# Changing an antibody Fv against an Amycolatopsis protein

A lone tryptophan lay on a strand of the binding site, among threonines, a valine and several arginines. The target was the carboxypeptidase regulatory-like domain-containing protein from Amycolatopsis, and the binder was an antibody Fv. All structures and binding effects described here were computed, not measured.

Target sequence: MLFALEPADPDIEVLKACGYREPAVARGDERTRSITFEGASRTVVLTVTPTSGGLVRVDGWLTPPAALPVELRTPDGPVATSSDERGRFAFDQVGRGTVQLVVRDNGTTLTPSIVV

Starting Fv: VH: EVQLQQSGPELVKPGASVKISCKASGYDFTMYIMNWVKQSPEKSLEWIGEMLPIASYVTYNQNFKAKATLTVDQSSSTAYMQLKSLTSEDSAVYYCARSAFGGRGYYYDAFDVWGTGTTVTVSS VL: DIQMTQSPASLSASVGATVTITCRTSENIKDKLAWYQQRQGKSPQLLVYAASNLADGVPSRFSGSGSGTQYSLKINSLQSEDVARYYCQHVYSVPTTFGGGTQLEIK

Backbone model:
Amino acid sequence: MLFALEPADPDIEVLKACGYREPAVARGDERTRSITFEGASRTVVLTVTPTSGGLVRVDGWLTPPAALPVELRTPDGPVATSSDERGRFAFDQVGRGTVQLVVRDNGTTLTPSIVV
Amino acid sequence: EVQLQQSGPELVKPGASVKISCKASGYDFTMYIMNWVKQSPEKSLEWIGEMLPIASYVTYNQNFKAKATLTVDQSSSTAYMQLKSLTSEDSAVYYCARSAFGGRGYYYDAFDVWGTGTTVTVSS
Amino acid sequence: DIQMTQSPASLSASVGATVTITCRTSENIKDKLAWYQQRQGKSPQLLVYAASNLADGVPSRFSGSGSGTQYSLKINSLQSEDVARYYCQHVYSVPTTFGGGTQLEIK
């Protein structure tokens, strides 16, 4: 379920999920999966890596590269960071559940919601 | 072990095109960034561009945007670089090199594995 | 583009010596610097990442240091197998760029 279903803001771009990868072997402790999101001007790749304590780490690659404010909406509330000059960002210790990425660059770019 | 095996040397005429391959093994090809680097006869290194294979997005060095085209074939774990409109200035050794992002690798942003190199010679 | 000024361009030292290669950057790269060794006829190999961390399998006689706009690679107890060309690289922004390289020889 998307966190921001009804924005009327003309400066909002919603990316489309276009790629998903999960390792075929289900029993590993380090089961990183990735989801790719594309839009007219941007591609975002997220990876989700399980960590101890039942949490996950979410890493991202924002293309074209830019240092931008990035927010992850989670069931426990939003968490904010920034991408670096190569478009890379990370969120440590994210609770499992439905999340949505928000990227701010003069306008707003959203992913669809994903389950982590 | 992680390996990047590149295609063999190319001797070509000015104006032609060449396509260099870089076959990856020993790791998840789609989850690492693939880079391309030119090494001139004077031994200078220039970054050409990068691509994350699962996203198919390419970031080019502006100096190479008109010269190089980076592609991948995920099913064969192979990256390609096509160089077009070759001149003697394009004679060089070309390397593929991988880098990690996020939790997949421990050499964050650095090029931790380099390909075997492909020598391109453009005869006048 | 960030300019990478590497010095010296070449150097020669005896086995057992300590040598230092420097890399100056035109702007602060926040320790996003790597060092590579390229032996003659071979591909480059990663020595140091994030300015000061040794890559796996690299002998402890190599070390990286520095911050901001000035970084160094130090080789203690120089060995004959250290004959190579050395490069610094920033991985801070696009485009990533390399230093001009340093050719190390043994007397």

Numbering runs sequentially along each chain, without an antibody numbering scheme. Binder residues are marked heavy or light, and all others belong to the target. Each trial was built on and compared with the parent, the best design up to that point.

In the starting model, heavy L52 and heavy F101 rested against target V45 and W61. Salt bridges joined heavy D28 to R21, heavy E50 to R86 and heavy D109 to R88.

1. The variant with heavy I33W and light V91G was predicted to bind far worse and was dropped. Heavy I33 had only grazed target R88, as light V91 had R86. The variant could not be placed reliably, so its contacts were unknown. Added bulk at one position or a cavity at the other may have disturbed the binding loops.

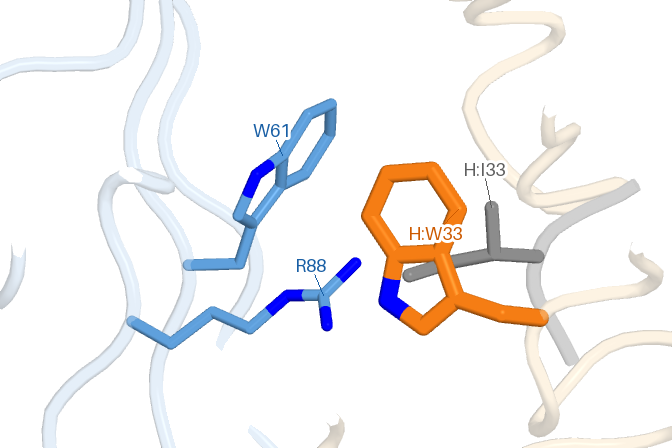
Heavy I33W near target W61 and R88, with the old side chain gray, the new one orange and target residues blue. Only one of the repeated predictions is pictured each time, with dashes for its possible hydrogen bonds; the discussion ignores those that don't recur across predictions.

2. With heavy G102L and heavy Y107H applied, predicted binding improved, and both changes entered the parent. In CDR-H3, heavy G102 had scarcely reached target D59, whereas the leucine lay against T47. Heavy 107 made no lasting contact in either form. Some packing was lost elsewhere, including that of heavy M31 on R21 and heavy L52 on V45. Leucine can cover the methyl group of a threonine, which may have helped, but neither change was tested alone.

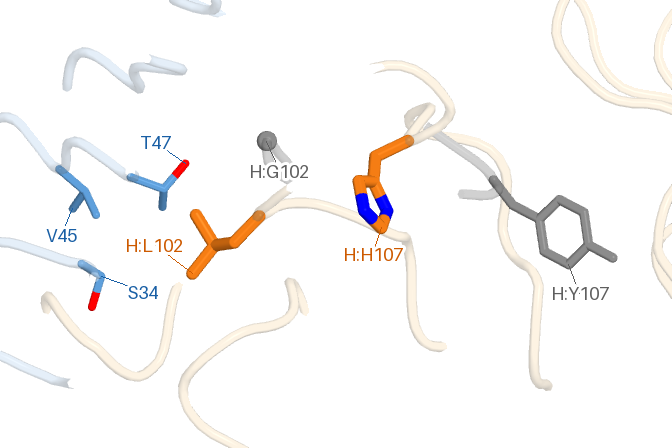
Heavy G102L and heavy Y107H with target S34, V45 and T47, the old binder laid onto the new pose.

3. With heavy F101Q, heavy G105Q and light S93L in place, the Fv was expected to bind worse, and the parent stood. Heavy F101 had covered target V45 and W61, but its glutamine replacement held no steady contact. Heavy Q105 merely brushed R57, while light L93 packed against E85, which the serine had hardly touched. Removing an aromatic ring from a hydrophobic patch was the likeliest cost.

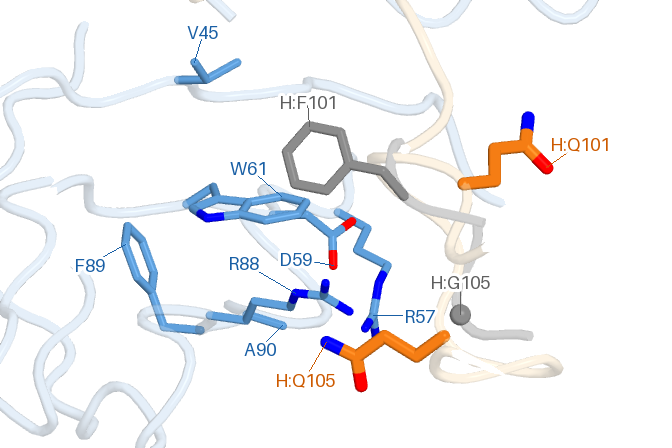
Heavy F101Q and heavy G105Q among target residues including V45, R57, W61 and R88.

4. Once heavy D109N was in the sequence, predicted affinity was far lower, and the change was discarded. The aspartate had packed against target R86 and formed salt bridges with R86 and R88. With asparagine, no dependable binding position emerged. Because asparagine has nearly the same shape but is neutral, this single change pointed to a need for the negative charge.

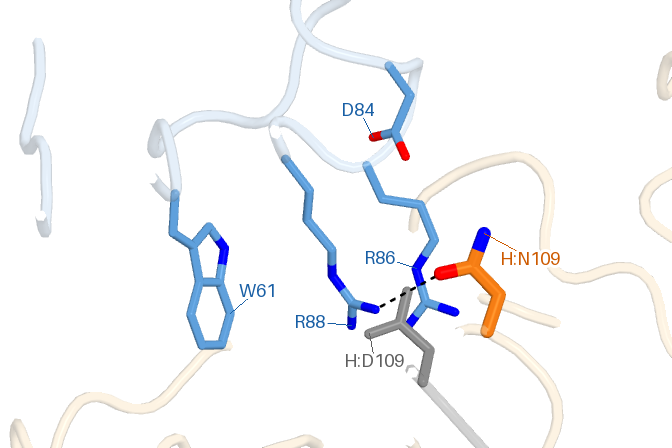
Heavy D109N with target W61, D84, R86 and R88.

5. The variant with light V91Y and light V94D bound far worse in the prediction and was dropped. Both CDR-L3 valines had made glancing contact with target R86, and the new complex was too uncertain to interpret. An aspartate near an arginine might have been attracted to it, but the cost of burying a charge or fitting a large ring could have outweighed that.

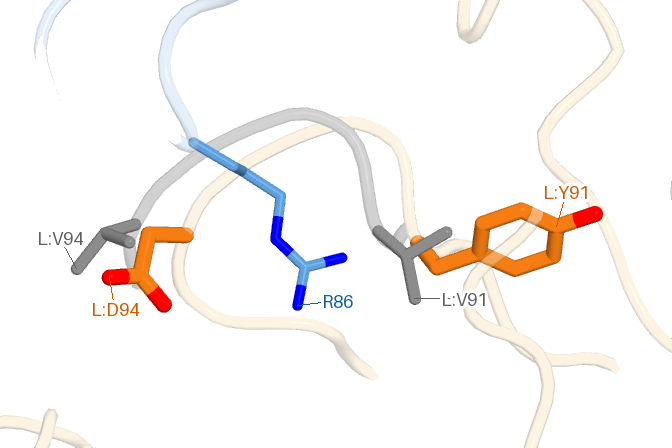
Light V94D and light V91Y beside target R86.

6. With heavy T30D, heavy M31E and heavy F101Y applied, modelled binding was enhanced, and this design became the parent. The Fv shifted on the target. Heavy 30 exchanged a hydrogen bond to R21 for a faint contact with P23, and heavy 31 went from packing on S34 to skimming T32. Heavy Y101 kept the contact with W61 but not V45. Heavy I54 gained packing on E22, while heavy Y57 lost its packing on T63. These contacts did not explain the gain, although a more acidic CDR-H1 may have suited the arginine-rich surface.

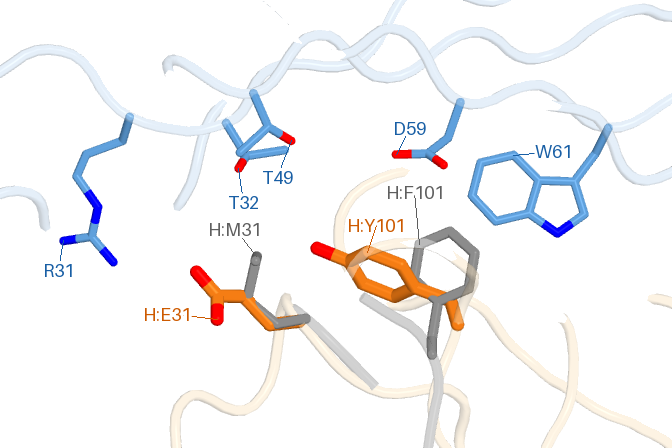
Heavy F101Y and heavy M31E with target R31, T32, T49, D59 and W61, the old binder laid onto the new pose.

7. With heavy Y57H in place, the Fv was predicted to bind better, and the change was carried forward. The CDR-H2 tyrosine had lain against target V45 and W61 and hydrogen-bonded to T63. Histidine gave up W61 but kept the rest. Farther away, heavy D30 gained a salt bridge with R21, framework residue heavy Q74 settled against the same arginine, and heavy I54 left E22. The smaller ring perhaps let the Fv seat better while preserving the hydrogen bond.

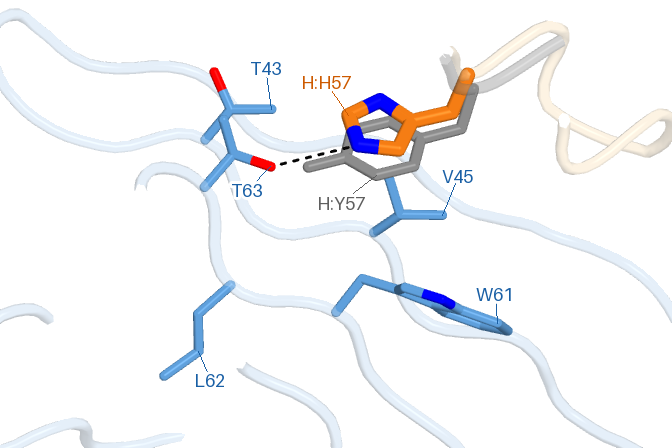
Heavy Y57H with target T43, V45, W61, L62 and T63.

8. Once heavy L102F and light S93Y were introduced, computed affinity was lower, and neither was kept. In this parent, heavy L102 packed against target R88 and F89 and made a backbone hydrogen bond to R57. Phenylalanine lost these and only grazed T32, T49 and D59. Light Y93 added packing on E85. The rigid ring at heavy 102 may have fitted poorly where the branched leucine had nestled.

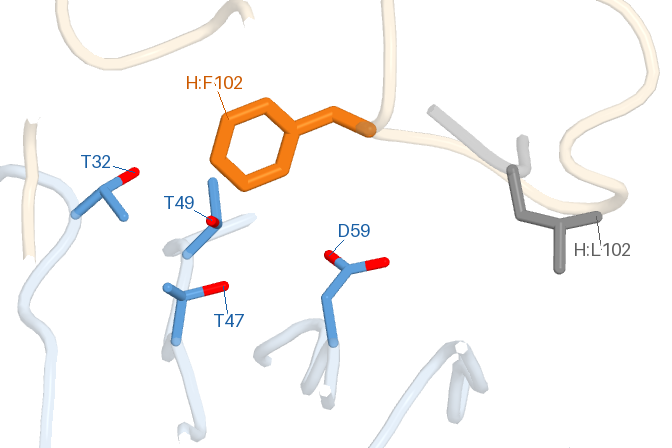
Heavy L102F with target T32, T47, T49 and D59, the old binder laid onto the new pose.

9. The variant with heavy H57L, heavy Y101P and heavy L102H was predicted to bind far worse and was set aside. Heavy L57 lay against target V45, W61 and T63, but lost the hydrogen bond to T63. Heavy Y101 had hydrogen-bonded to T47 and packed on D59, W61 and R88, whereas proline retained only W61. Heavy H102 traded packing on R88 and F89 for packing on R57 and new hydrogen bonds to R57 and D59. Heavy R104 also came close to the like-charged R57. Lost packing, repulsion and proline's constraint on the loop could each have contributed.

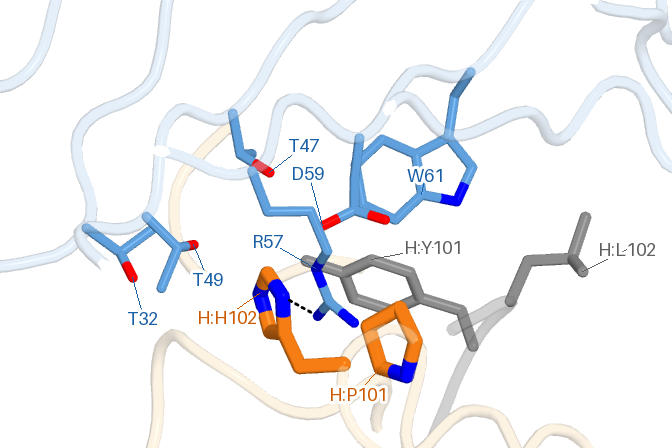
Heavy L102H and heavy Y101P with target residues including T47, R57, D59 and W61, the old binder laid onto the new pose.

10. With heavy I54W and heavy A55S applied, expected binding was greatly reduced, and the parent was retained. Heavy I54 had fitted against target P23, T32, R33 and S34, with a backbone hydrogen bond to S34. Heavy A55 had just reached S34, T36 and V45. The variant had no trustworthy pose, but tryptophan was plausibly too large for the space that isoleucine had filled.

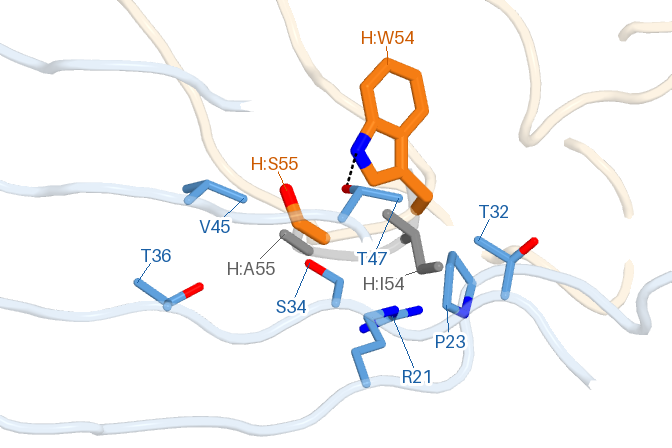
Heavy I54W and heavy A55S with target residues including P23, T32, S34, T36 and V45.

11. With heavy R104K and light Y92F in place, predicted binding was about the same, and the parent stayed as it was. Lysine lost the arginine's hydrogen bond to target T49 and found no stable partner. Phenylalanine lost the tyrosine's hydrogen bond to E85 but still packed against it. Neither bond appeared to add much, perhaps because water could satisfy the same groups.

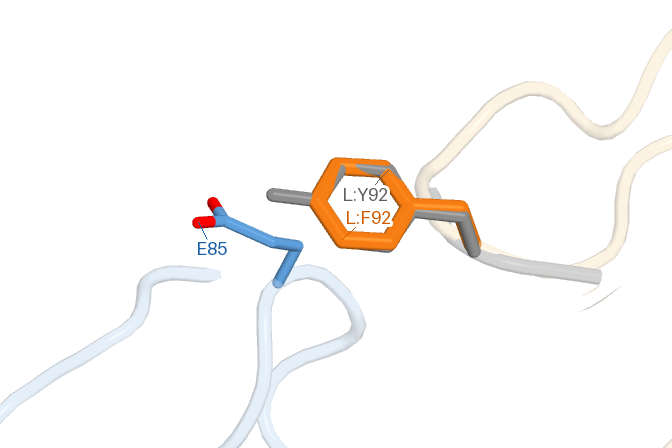
Light Y92F beside target E85.

12. Once heavy I54V, heavy H57D and light Y92F were in the sequence, modelled affinity was far lower, and the variant was dropped. The shorter valine lost the isoleucine's packing and backbone hydrogen bond, leaving only slight contact with target R21, T36 and V45. Heavy D57 hydrogen-bonded to T43 and T63 but left V45. Light F92 again kept only its packing on E85. The salt bridge from heavy D28 to R31 also disappeared, as did the packing of heavy L102 on R88. Since light Y92F had been tolerated in trial 11, the heavy changes were the likelier cause.

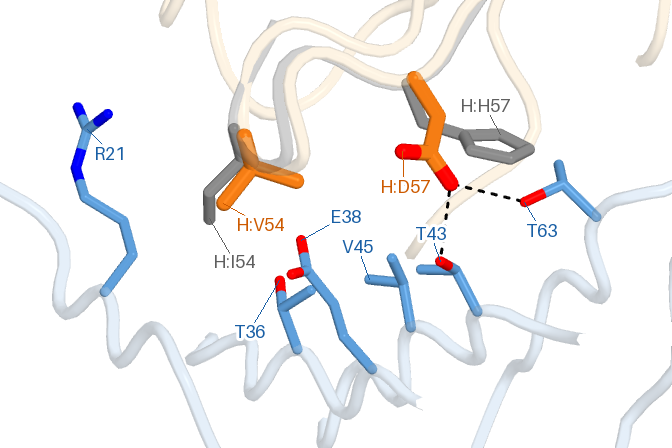
Heavy I54V and heavy H57D with target residues including R21, T43, V45 and T63, the old binder laid onto the new pose.

13. The variant with heavy H57L, heavy Y101F and heavy G103I was computed to bind worse and was not kept. Heavy L57 again gained packing at the expense of the hydrogen bond to target T63. Heavy F101 stayed on D59 and W61 but lost R88 and the hydrogen bond to T47. Heavy I103 made no regular contact where glycine had brushed R57, and neighbouring heavy L102 came away from R88 and F89. Greater hydrophobicity apparently did not compensate for the missing hydrogen bonds and looser CDR-H3 fit.

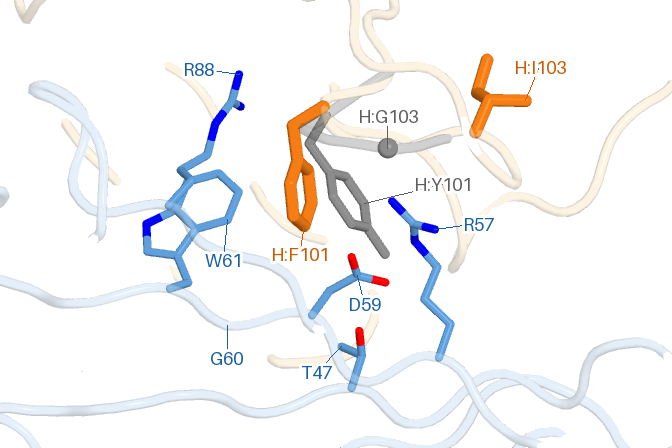
Heavy Y101F and heavy G103I with target residues including T47, R57, D59, W61 and R88.

14. With heavy D109R applied, predicted binding fell steeply, and the change was discarded. The aspartate had bridged to target R88 while lying near the like-charged D84. Arginine reversed this, pairing with D84 and facing the positive R88. The Fv shifted, losing the salt bridges of heavy D28 and heavy D30 and the backbone hydrogen bond of heavy I54. Together with trial 4, this suggested that pairing with R88 mattered more than relieving repulsion from D84.

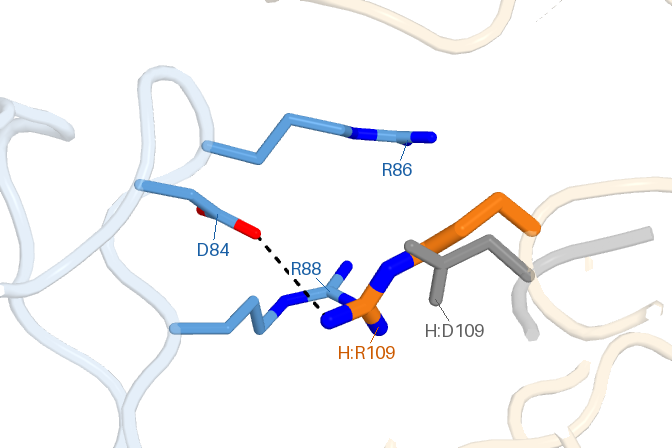
Heavy D109R with target D84, R86 and R88.

The best design was the one from trial 7, which carried the heavy changes T30D, M31E, Y57H, F101Y, G102L and Y107H and an unaltered light chain. It was predicted to bind far better than the start, and its interface was modelled with confidence.

Final Fv: VH: EVQLQQSGPELVKPGASVKISCKASGYDFDEYIMNWVKQSPEKSLEWIGEMLPIASHVTYNQNFKAKATLTVDQSSSTAYMQLKSLTSEDSAVYYCARSAYLGRGYHYDAFDVWGTGTTVTVSS VL: DIQMTQSPASLSASVGATVTITCRTSENIKDKLAWYQQRQGKSPQLLVYAASNLADGVPSRFSGSGSGTQYSLKINSLQSEDVARYYCQHVYSVPTTFGGGTQLEIK

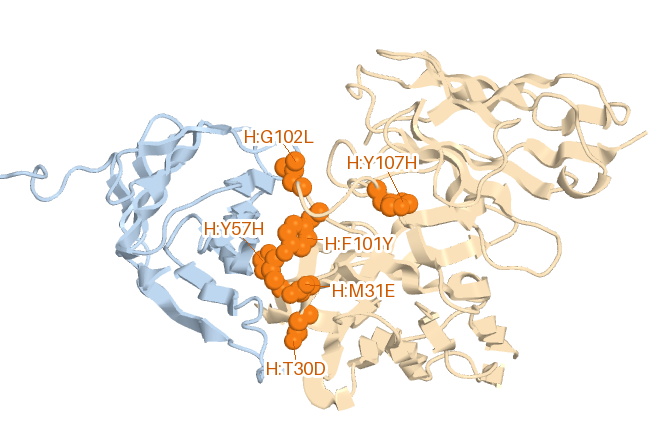
The whole final complex, with the target pale blue, the binder pale orange and side chains that differ from the start as orange spheres.

The predictions favored a binder that met the target's arginines with acidic side chains. The clearest case was heavy D109 opposite R88. In the final model, heavy E50 also paired with R86 and R88, heavy D28 with R31 and heavy D30 with R21. On the strands, they favored a compact hydrogen-bonding ring at heavy 57, beside V45 and T63. Combined changes gave less direct support for an aromatic residue at heavy 101 over W61, preferably tyrosine reaching T47, for leucine at heavy 102 against R88 and F89, and for isoleucine at heavy 54 against P23 and T32 to S34.

The hydrogen bonds of heavy R104 and light Y92 appeared dispensable. The predictions argued most directly against neutralizing or reversing the charge at heavy 109. They also disfavored combinations that removed the aromatic ring at heavy 101, put a ring at heavy 102, resized heavy 54 or light 91, or replaced heavy H57 with leucine or aspartate.